The target is an (S)-ureidoglycine aminohydrolase cupin domain-containing protein from Microbacteriaceae.

Target sequence: MSELLPAGTNAAVRATETGIELEAVPTADVVAGDPRQGIAELGTIGDCEAGIWELREGTTTDTEVDELFVVLSGGATIELLDGPGVEAGTVFEVAAGDVMRLVAGTRTKWTVPDHIRKVYLSEQ

Starting minibinder: QTIEVFYEILLEGGRVTVIFYFYDENGGLLLVFIVEVELDDEGDDDEDAVKVARVVKRAKWRAWLFAREYLREREENQ

The two are predicted to dock like this:
Amino acid sequence: MSELLPAGTNAAVRATETGIELEAVPTADVVAGDPRQGIAELGTIGDCEAGIWELREGTTTDTEVDELFVVLSGGATIELLDGPGVEAGTVFEVAAGDVMRLVAGTRTKWTVPDHIRKVYLSEQ
Amino acid sequence: QTIEVFYEILLEGGRVTVIFYFYDENGGLLLVFIVEVELDDEGDDDEDAVKVARVVKRAKWRAWLFAREYLREREENQ
Repeated sequence: MSELLPAGTNAAVRATETGIELEAVPTADVVAGDPRQGIAELGTIGDCEAGIWELREGTTTDTEVDELFVVLSGGATIELLDGPGVEAGTVFEVAAGDVMRLVAGTRTKWTVPDHIRKVYLSEQ
Repeated sequence: QTIEVFYEILLEGGRVTVIFYFYDENGGLLLVFIVEVELDDEGDDDEDAVKVARVVKRAKWRAWLFAREYLREREENQ
């Protein structure tokens, strides 16, 4: 998979319109529905990796890595289930324009009513 | 075609192994994909659980990318 904005280049992409091929979320990570997800790799800055991610309608769980993301379109309800310093049951609702930090080791549940597309920067 | 994906994680000392199983809709095994990564033991303060989570998350994307190419090639050869 090619990086769209490789290190050492001056370039731009329209992240809201970048084509992303979607595939099934692994069955163990699905709580409800038939969610589909995918990424487009942007590139690296320092020890961080950037990309564009999309998740379609459904409910999934994940174990997070250190990440900052901005929502480009759609939205999700993100429940914190477990993790270092986590108060279980804490809920965030995110939509286009919102920025959120995810702390490594956090278990999350994402409920997506239609889709969510985000740009993220995450630690390798 | 509907593909179901399962995985298991094996931890042995400083090595994380993630094994992915791809099944067709009839329960037929299409592909087994394995990722093995040695954990970085630099002096950072990350717990092993955090390091494992990082490895597993990246492995899921690598497995998905490989399976997509594998399945595309199957369809083209029919």

Nothing here is measured: every structure and every outcome is a computed prediction.

## Design 1: Arg58Leu

Problem: What happens when Arg58Leu replaces a positive charge on the binder's helix with a hydrophobic side chain?

Solution: The design scores below the starting binder, which remains the reference for comparison. Arg58 forms a salt bridge with target Glu49, something leucine cannot do, and the mutant cannot be placed reliably on the target. A long, charged side chain seems useful here.

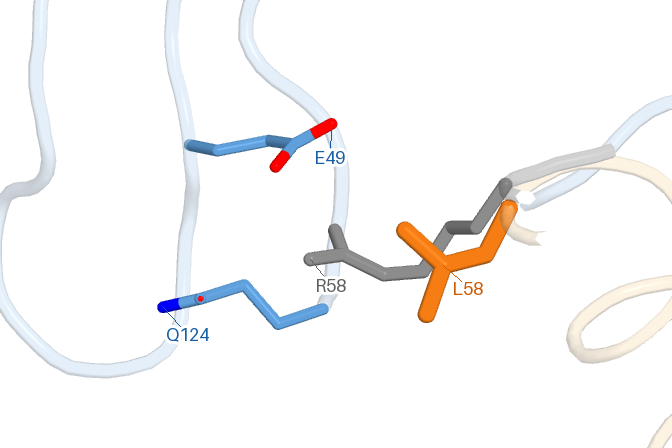
Arg58Leu near target Glu49 and Gln124, with the old side chain gray, the new one orange and target residues blue. Here and below, any dashes link polar atoms that lie close in one sampled model; the text counts only contacts that most of the models share.

## Design 2: Trp64Thr

Problem: How does the helix take Trp64Thr, a much smaller side chain?

Solution: It scores about level with the reference, and the mutation is not kept. Tryptophan rests against target Glu21, Glu23 and Gly38, while threonine reaches only Glu23. Binder Arg68 may compensate, gaining a hydrogen bond to the Glu21 backbone and a salt bridge with Glu23.

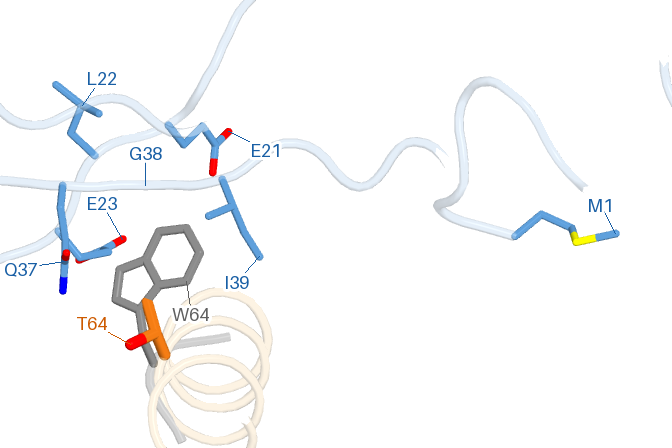
Trp64Thr beside target Glu21, Glu23 and Gly38.

## Design 3: Ala49Arg + Leu71Arg

Problem: What comes of Ala49Arg + Leu71Arg, which adds positive charge toward both ends of the helix?

Solution: The pair scores above the reference and replaces it. Neither original residue has a steady target contact. Arg49 now forms a salt bridge with target Asp82 and a hydrogen bond to the Gly105 backbone, while Arg71 pairs with target Glu23 despite the nearby positive charge of target Arg36. Reaching more acidic surface probably helps, though neither mutation is tested alone.

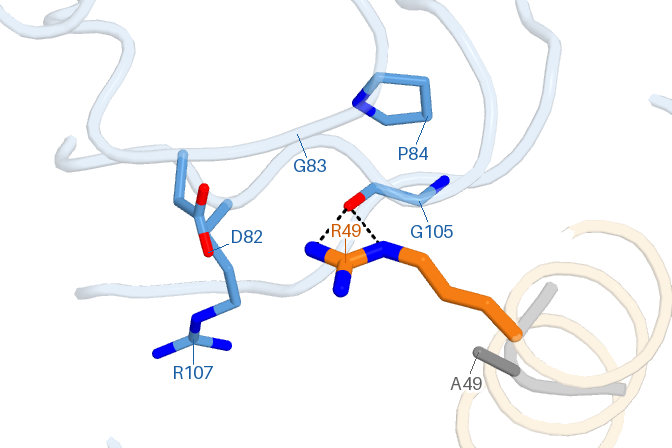
Ala49Arg with target Asp82, Pro84 and Gly105.

## Design 4: Arg49Lys + Arg54Phe

Problem: Where does Arg49Lys + Arg54Phe leave the design?

Solution: It scores below the reference and is dropped. Lys49 keeps the charge but loses the salt bridge to target Asp82 and only grazes Gly105. Phe54 still lies against target Val65, but meets Glu123 without arginine's salt bridge. Either loss could matter, as could the broken pairing of binder Arg68 with target Glu21.

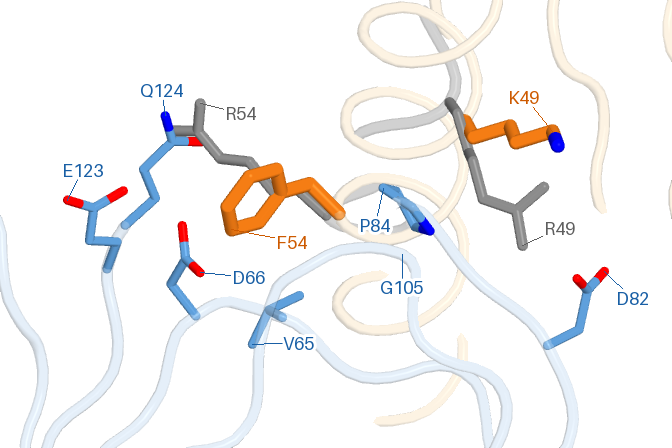
Arg49Lys + Arg54Phe among target Val65, Asp82, Gly105 and Glu123.

## Design 5: Lys57Phe + Arg58Val

Problem: What if Lys57Phe + Arg58Val makes the middle of the helix more hydrophobic?

Solution: The result scores far below the reference, which stands. In the reference, Lys57 leans on target Val65 and Arg58 hydrogen-bonds to the backbone of target Gln124. The mutant has no dependable binding arrangement. Removing positive charge beside an acidic surface is a plausible cause, in line with design 1.

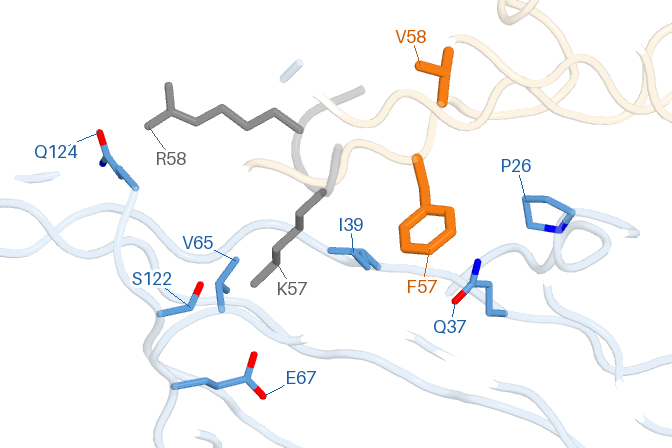
Lys57Phe + Arg58Val laid onto the earlier design's pose, near target Val65, Glu67 and Gln124.

## Design 6: Phe6Glu

Problem: On the binder's first strand, how does Phe6Glu fare?

Solution: This design scores above the reference and takes its place. Phenylalanine and glutamate both sit against target Thr27, so the contacts do not explain the gain.

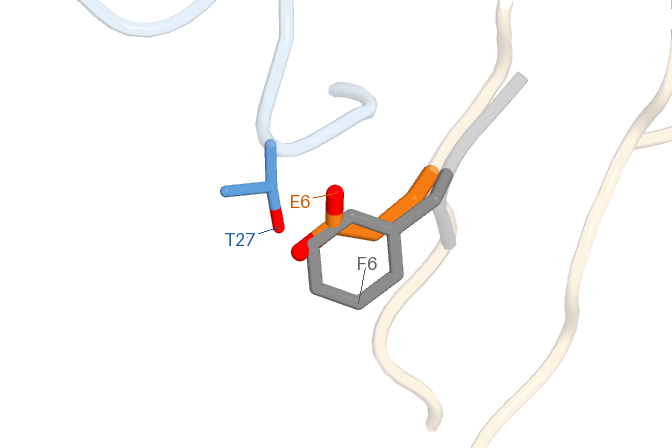
Phe6Glu next to target Thr27.

## Design 7: Leu65Ile

Problem: Does Leu65Ile, which moves a side-chain branch closer to the helix backbone, make a difference?

Solution: The two designs score about alike, and leucine stays. Leu65 touches target Met1, whereas isoleucine finds no lasting partner. That contact appears to contribute little.

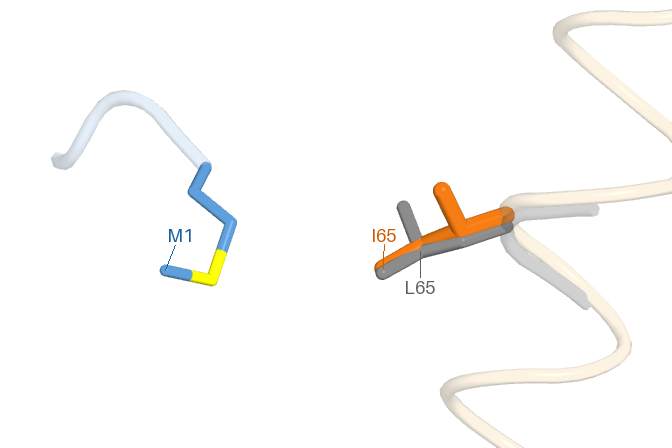
Leu65Ile near target Met1.

## Design 8: Lys60Arg

Problem: Lys60Arg exchanges one positive side chain for another in mid-helix. What follows?

Solution: The mutant scores far below the reference and is discarded. Lys60 forms salt bridges with target Asp29 and Asp62; with arginine, the binder's placement becomes uncertain. Since the charge is unchanged, the site may need lysine's particular reach and compact tip.

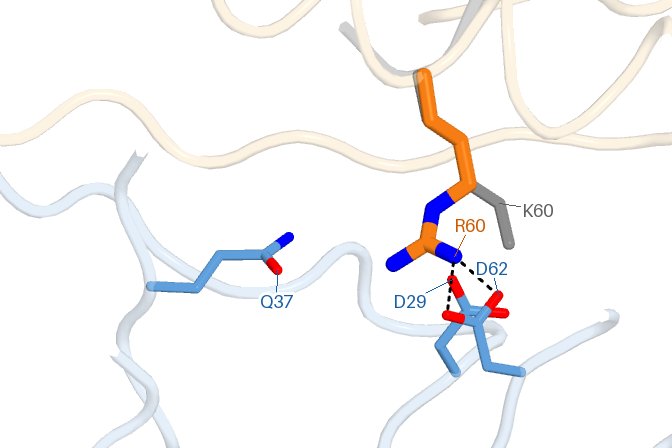
Lys60Arg with target Asp29, Gln37 and Asp62.

## Design 9: Asp46Phe + Arg71Met

Problem: What is the effect of Asp46Phe + Arg71Met, with hydrophobic groups toward both helix ends?

Solution: It scores below the reference, so neither mutation is kept. Phe46 reaches target Pro84, where aspartate has no steady contact, but Met71 gives up the salt bridge with target Glu23. The new packing may not repay that loss, although other contacts shift too.

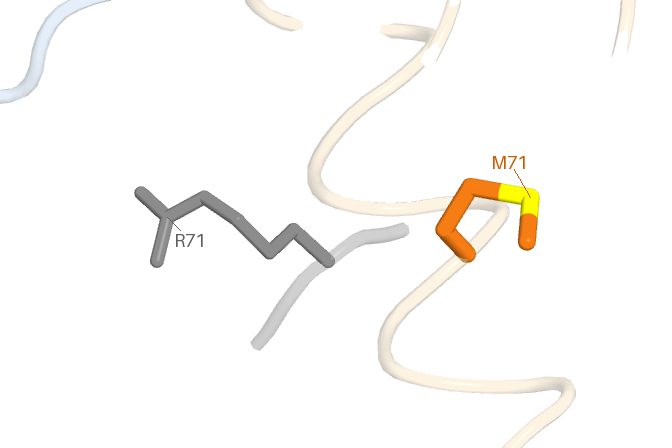
Arg71Met, with the old binder laid onto the new pose and no target residue close enough to draw.

## Design 10: Arg68Gln

Problem: How does Arg68Gln, polar but uncharged, compare on the helix?

Solution: Glutamine scores below the reference, and arginine remains. Gln68 still lies against target Glu21 and Glu23, hydrogen-bonding to the backbone of the former and to the latter, but the Glu21 salt bridge is gone. These neutral bonds seem an incomplete substitute.

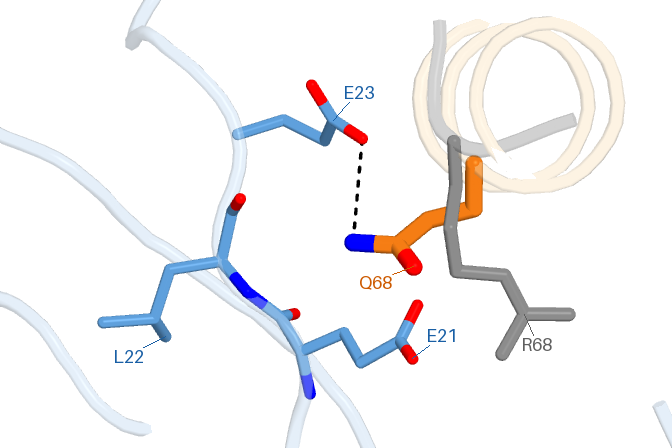
Arg68Gln beside target Glu21, Leu22 and Glu23.

## Design 11: Ala53Leu

Problem: What does Ala53Leu do by enlarging a small helix residue?

Solution: It scores far below the reference and is set aside. Ala53 just brushes target Thr63, Glu64, Val65 and Gly105, and with leucine no trustworthy complex emerges. Light contact need not mean spare room: the helix probably passes too close here for a larger group.

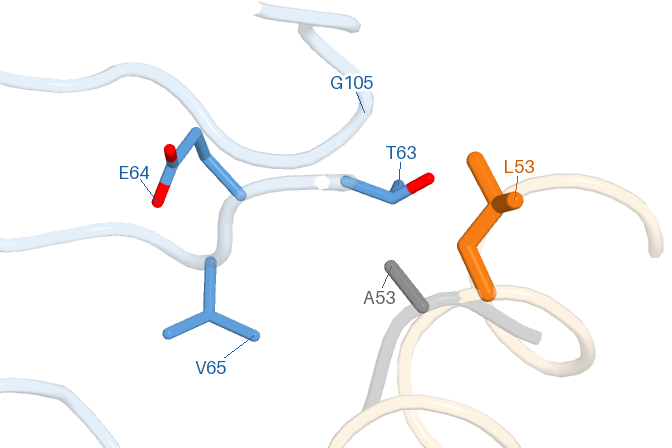
Ala53Leu amid target Thr63, Glu64, Val65 and Gly105.

## Design 12: Arg49His + Lys60Glu

Problem: How does the binder respond to Arg49His + Lys60Glu?

Solution: This pair scores far below the reference, which is retained. Arg49 normally pairs with target Asp82, and Lys60 with target Asp29 and Asp62, but the mutant's contacts cannot be assigned confidently. Glu60 would put negative charge between acids, so repulsion is likely, and losing Arg49 may add to the cost.

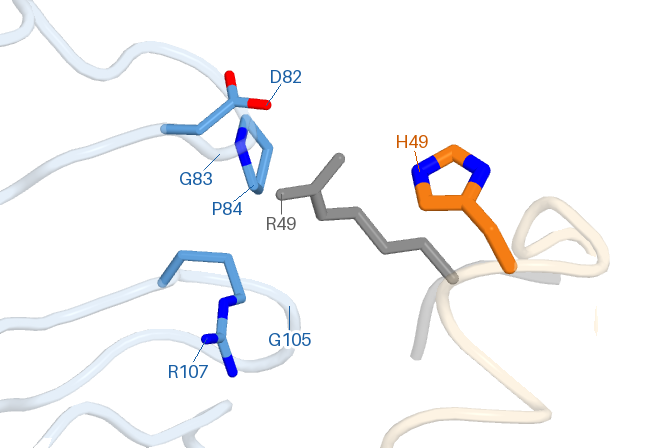
Arg49His near target Asp82, Gly105 and Arg107.

## Design 13: Arg49His + Arg71Phe

Problem: With Lys60 left in place, what does Arg49His + Arg71Phe give?

Solution: The design scores below the reference and is not adopted. His49 loses hold of target Asp82 and Gly105, and Phe71 of target Glu23. This undoes contacts gained in design 3, supporting the idea that at least one of these arginines matters.

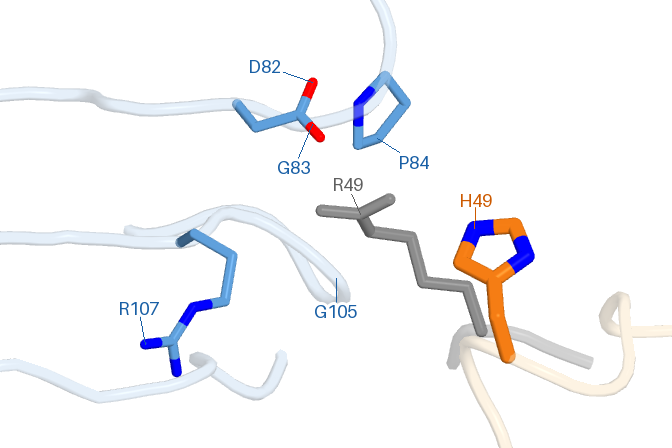
Arg49His with target Asp82, Pro84 and Gly105.

## Design 14: Trp64Tyr

Problem: Trp64Tyr trades one aromatic side chain for another. What is the result?

Solution: Tyrosine scores above the reference, and this design succeeds it. Tryptophan hydrogen-bonds to the backbone of target Gln37. Tyrosine bonds instead to the backbones of target Glu21 and Ile39, while still covering Glu23, Gly38 and Ile39. Given that small threonine roughly matches tryptophan, well-placed hydrogen bonds probably count for more than bulk.

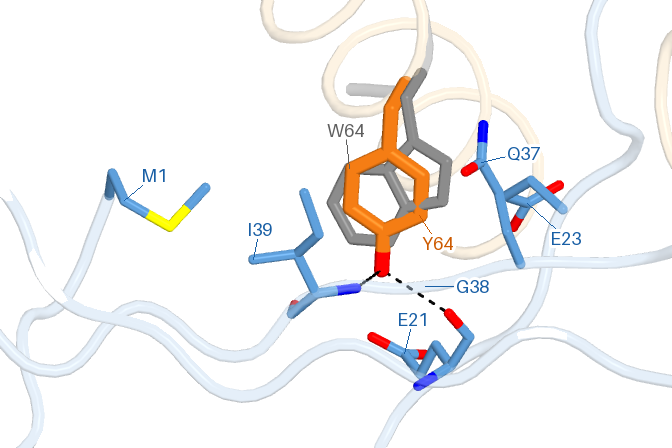
Trp64Tyr among target Glu21, Glu23, Gln37, Gly38 and Ile39.

## Design 15: Trp61His + Arg68Val

Problem: What happens when Trp61His + Arg68Val shrinks two helix side chains?

Solution: The design scores on a par with the reference, which stays. His61 keeps tryptophan's packing against target Ile39 and Glu41 and adds a hydrogen bond to Glu41. Val68 loses the salt bridge with target Glu21 but touches Met1, Glu21 and Glu23. A gain and a loss may cancel, or both mutations may be nearly neutral.

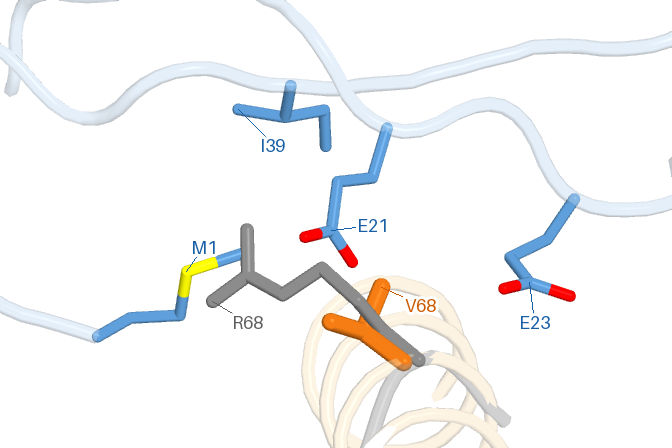
Arg68Val beside target Met1, Glu21 and Glu23.

## Design 16: Arg68Tyr

Problem: And what of an aromatic ring at that position, with Arg68Tyr?

Solution: It scores far below the reference and is dropped. Tyr68 rests on target Met1 and Glu21 but leaves Glu23, and Glu21 loses its salt bridges to binder positions 68 and 72. Glutamine and valine also lack charge yet their designs suffer less, so the ring's shape may carry an extra cost.

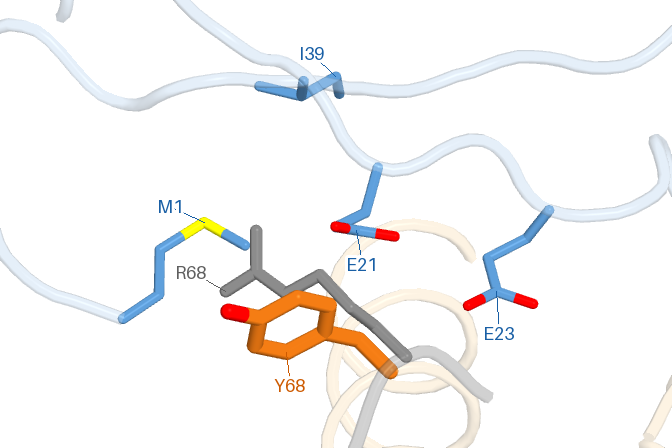
Arg68Tyr near target Met1, Glu21 and Glu23.

## Design 17: Trp61His + Ala67Gln

Problem: How does Trp61His + Ala67Gln, making the helix more polar, turn out?

Solution: Scoring above the reference, it becomes the new one. His61 again hydrogen-bonds to target Glu41. Gln67 keeps alanine's contact with target Glu23 and adds a hydrogen bond to the Ala24 backbone, while binder Arg68 gains a salt bridge with Glu41. The richer polar network likely helps, but neither mutation can be credited alone.

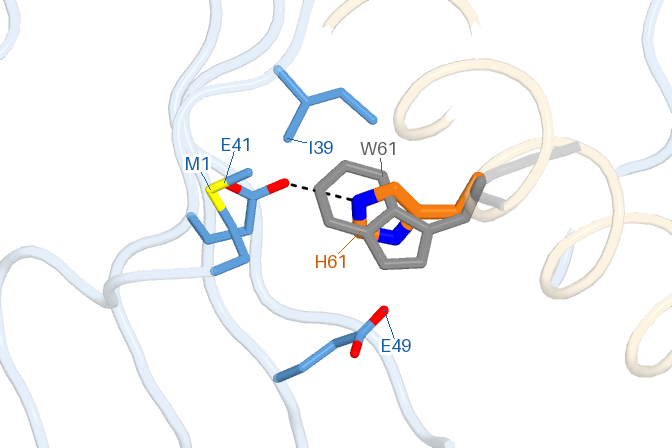
Trp61His with target Ile39 and Glu41.

## Design 18: Lys51Leu + Leu65Phe

Problem: What does the added hydrophobic surface of Lys51Leu + Leu65Phe bring?

Solution: The design scores roughly even with the reference and is not carried forward. Helix position 51 stays clear of the target with either residue. Leu65 only skims target Glu41, whereas Phe65 settles against Met1, Ile39 and Glu41. Losses elsewhere, including binder Glu6's hydrogen bond to target Thr27, may offset this packing.

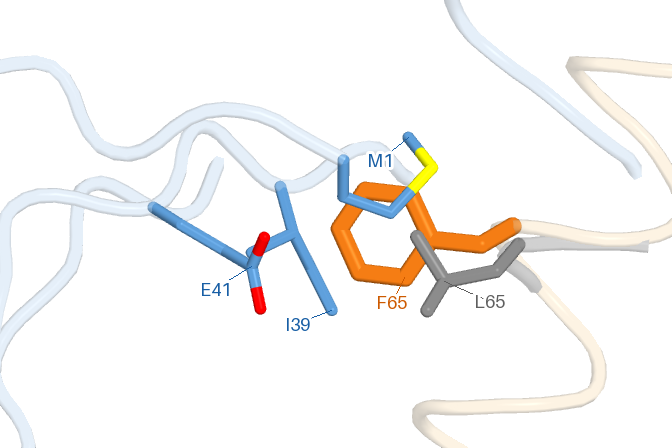
Leu65Phe beside target Met1, Ile39 and Glu41.

## Design 19: Arg62Met

Problem: What follows when Arg62Met removes a positive charge from the helix?

Solution: It scores about the same as the reference, so arginine is kept. Neither side chain makes steady contact with the target, which suggests that positive charge matters mainly where it has a partner.

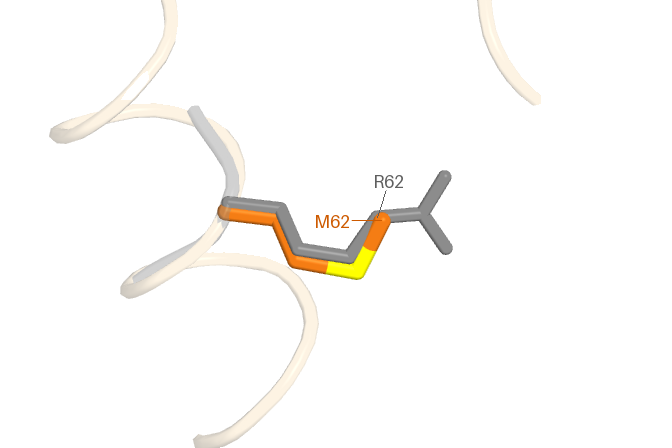
Arg62Met, with no target residue near enough to be drawn.

## What the predictions favor

Design 17 is the best overall. It carries Phe6Glu + Ala49Arg + Trp61His + Trp64Tyr + Ala67Gln + Leu71Arg, scores far above the starting binder and has a confidently predicted interface.

Final sequence: QTIEVEYEILLEGGRVTVIFYFYDENGGLLLVFIVEVELDDEGDDDEDRVKVARVVKRAKHRAYLFQREYRREREENQ

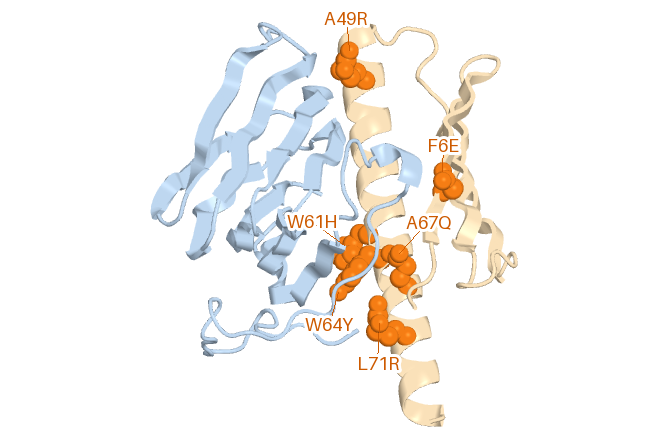
The final complex, with the target pale blue, the binder pale orange and side chains that differ from the start as orange spheres.

The predictions favor a helix that sets positive side chains opposite the target's acids. At its center, binder Lys60 pairs with target Asp29 and Asp62, binder Lys57 with target Asp62 and Glu64, and binder Arg54 with target Asp66. Toward one end, binder Arg49 reaches target Asp82. Toward the other, binder Arg68, Arg71 and Arg72 meet the patch formed by target Glu21, Glu23 and Glu41.

Among these charges, the favored binder keeps a small alanine at 53 and uses side chains that both pack and hydrogen-bond: Tyr64, and His61 together with Gln67. On its first strand, Val5, Glu6 and Tyr7 lie along target Pro26 to Asp29, with glutamate preferred over phenylalanine at 6.

The predictions argue most strongly against bulk at binder position 53, replacing Lys60 even with arginine, tyrosine at 68, and hydrophobic residues at 57 and 58 together. Designs that give up Arg49, Arg58 or Arg71 also lose ground, while the substitutions tried at 51, 62 and 65 change little.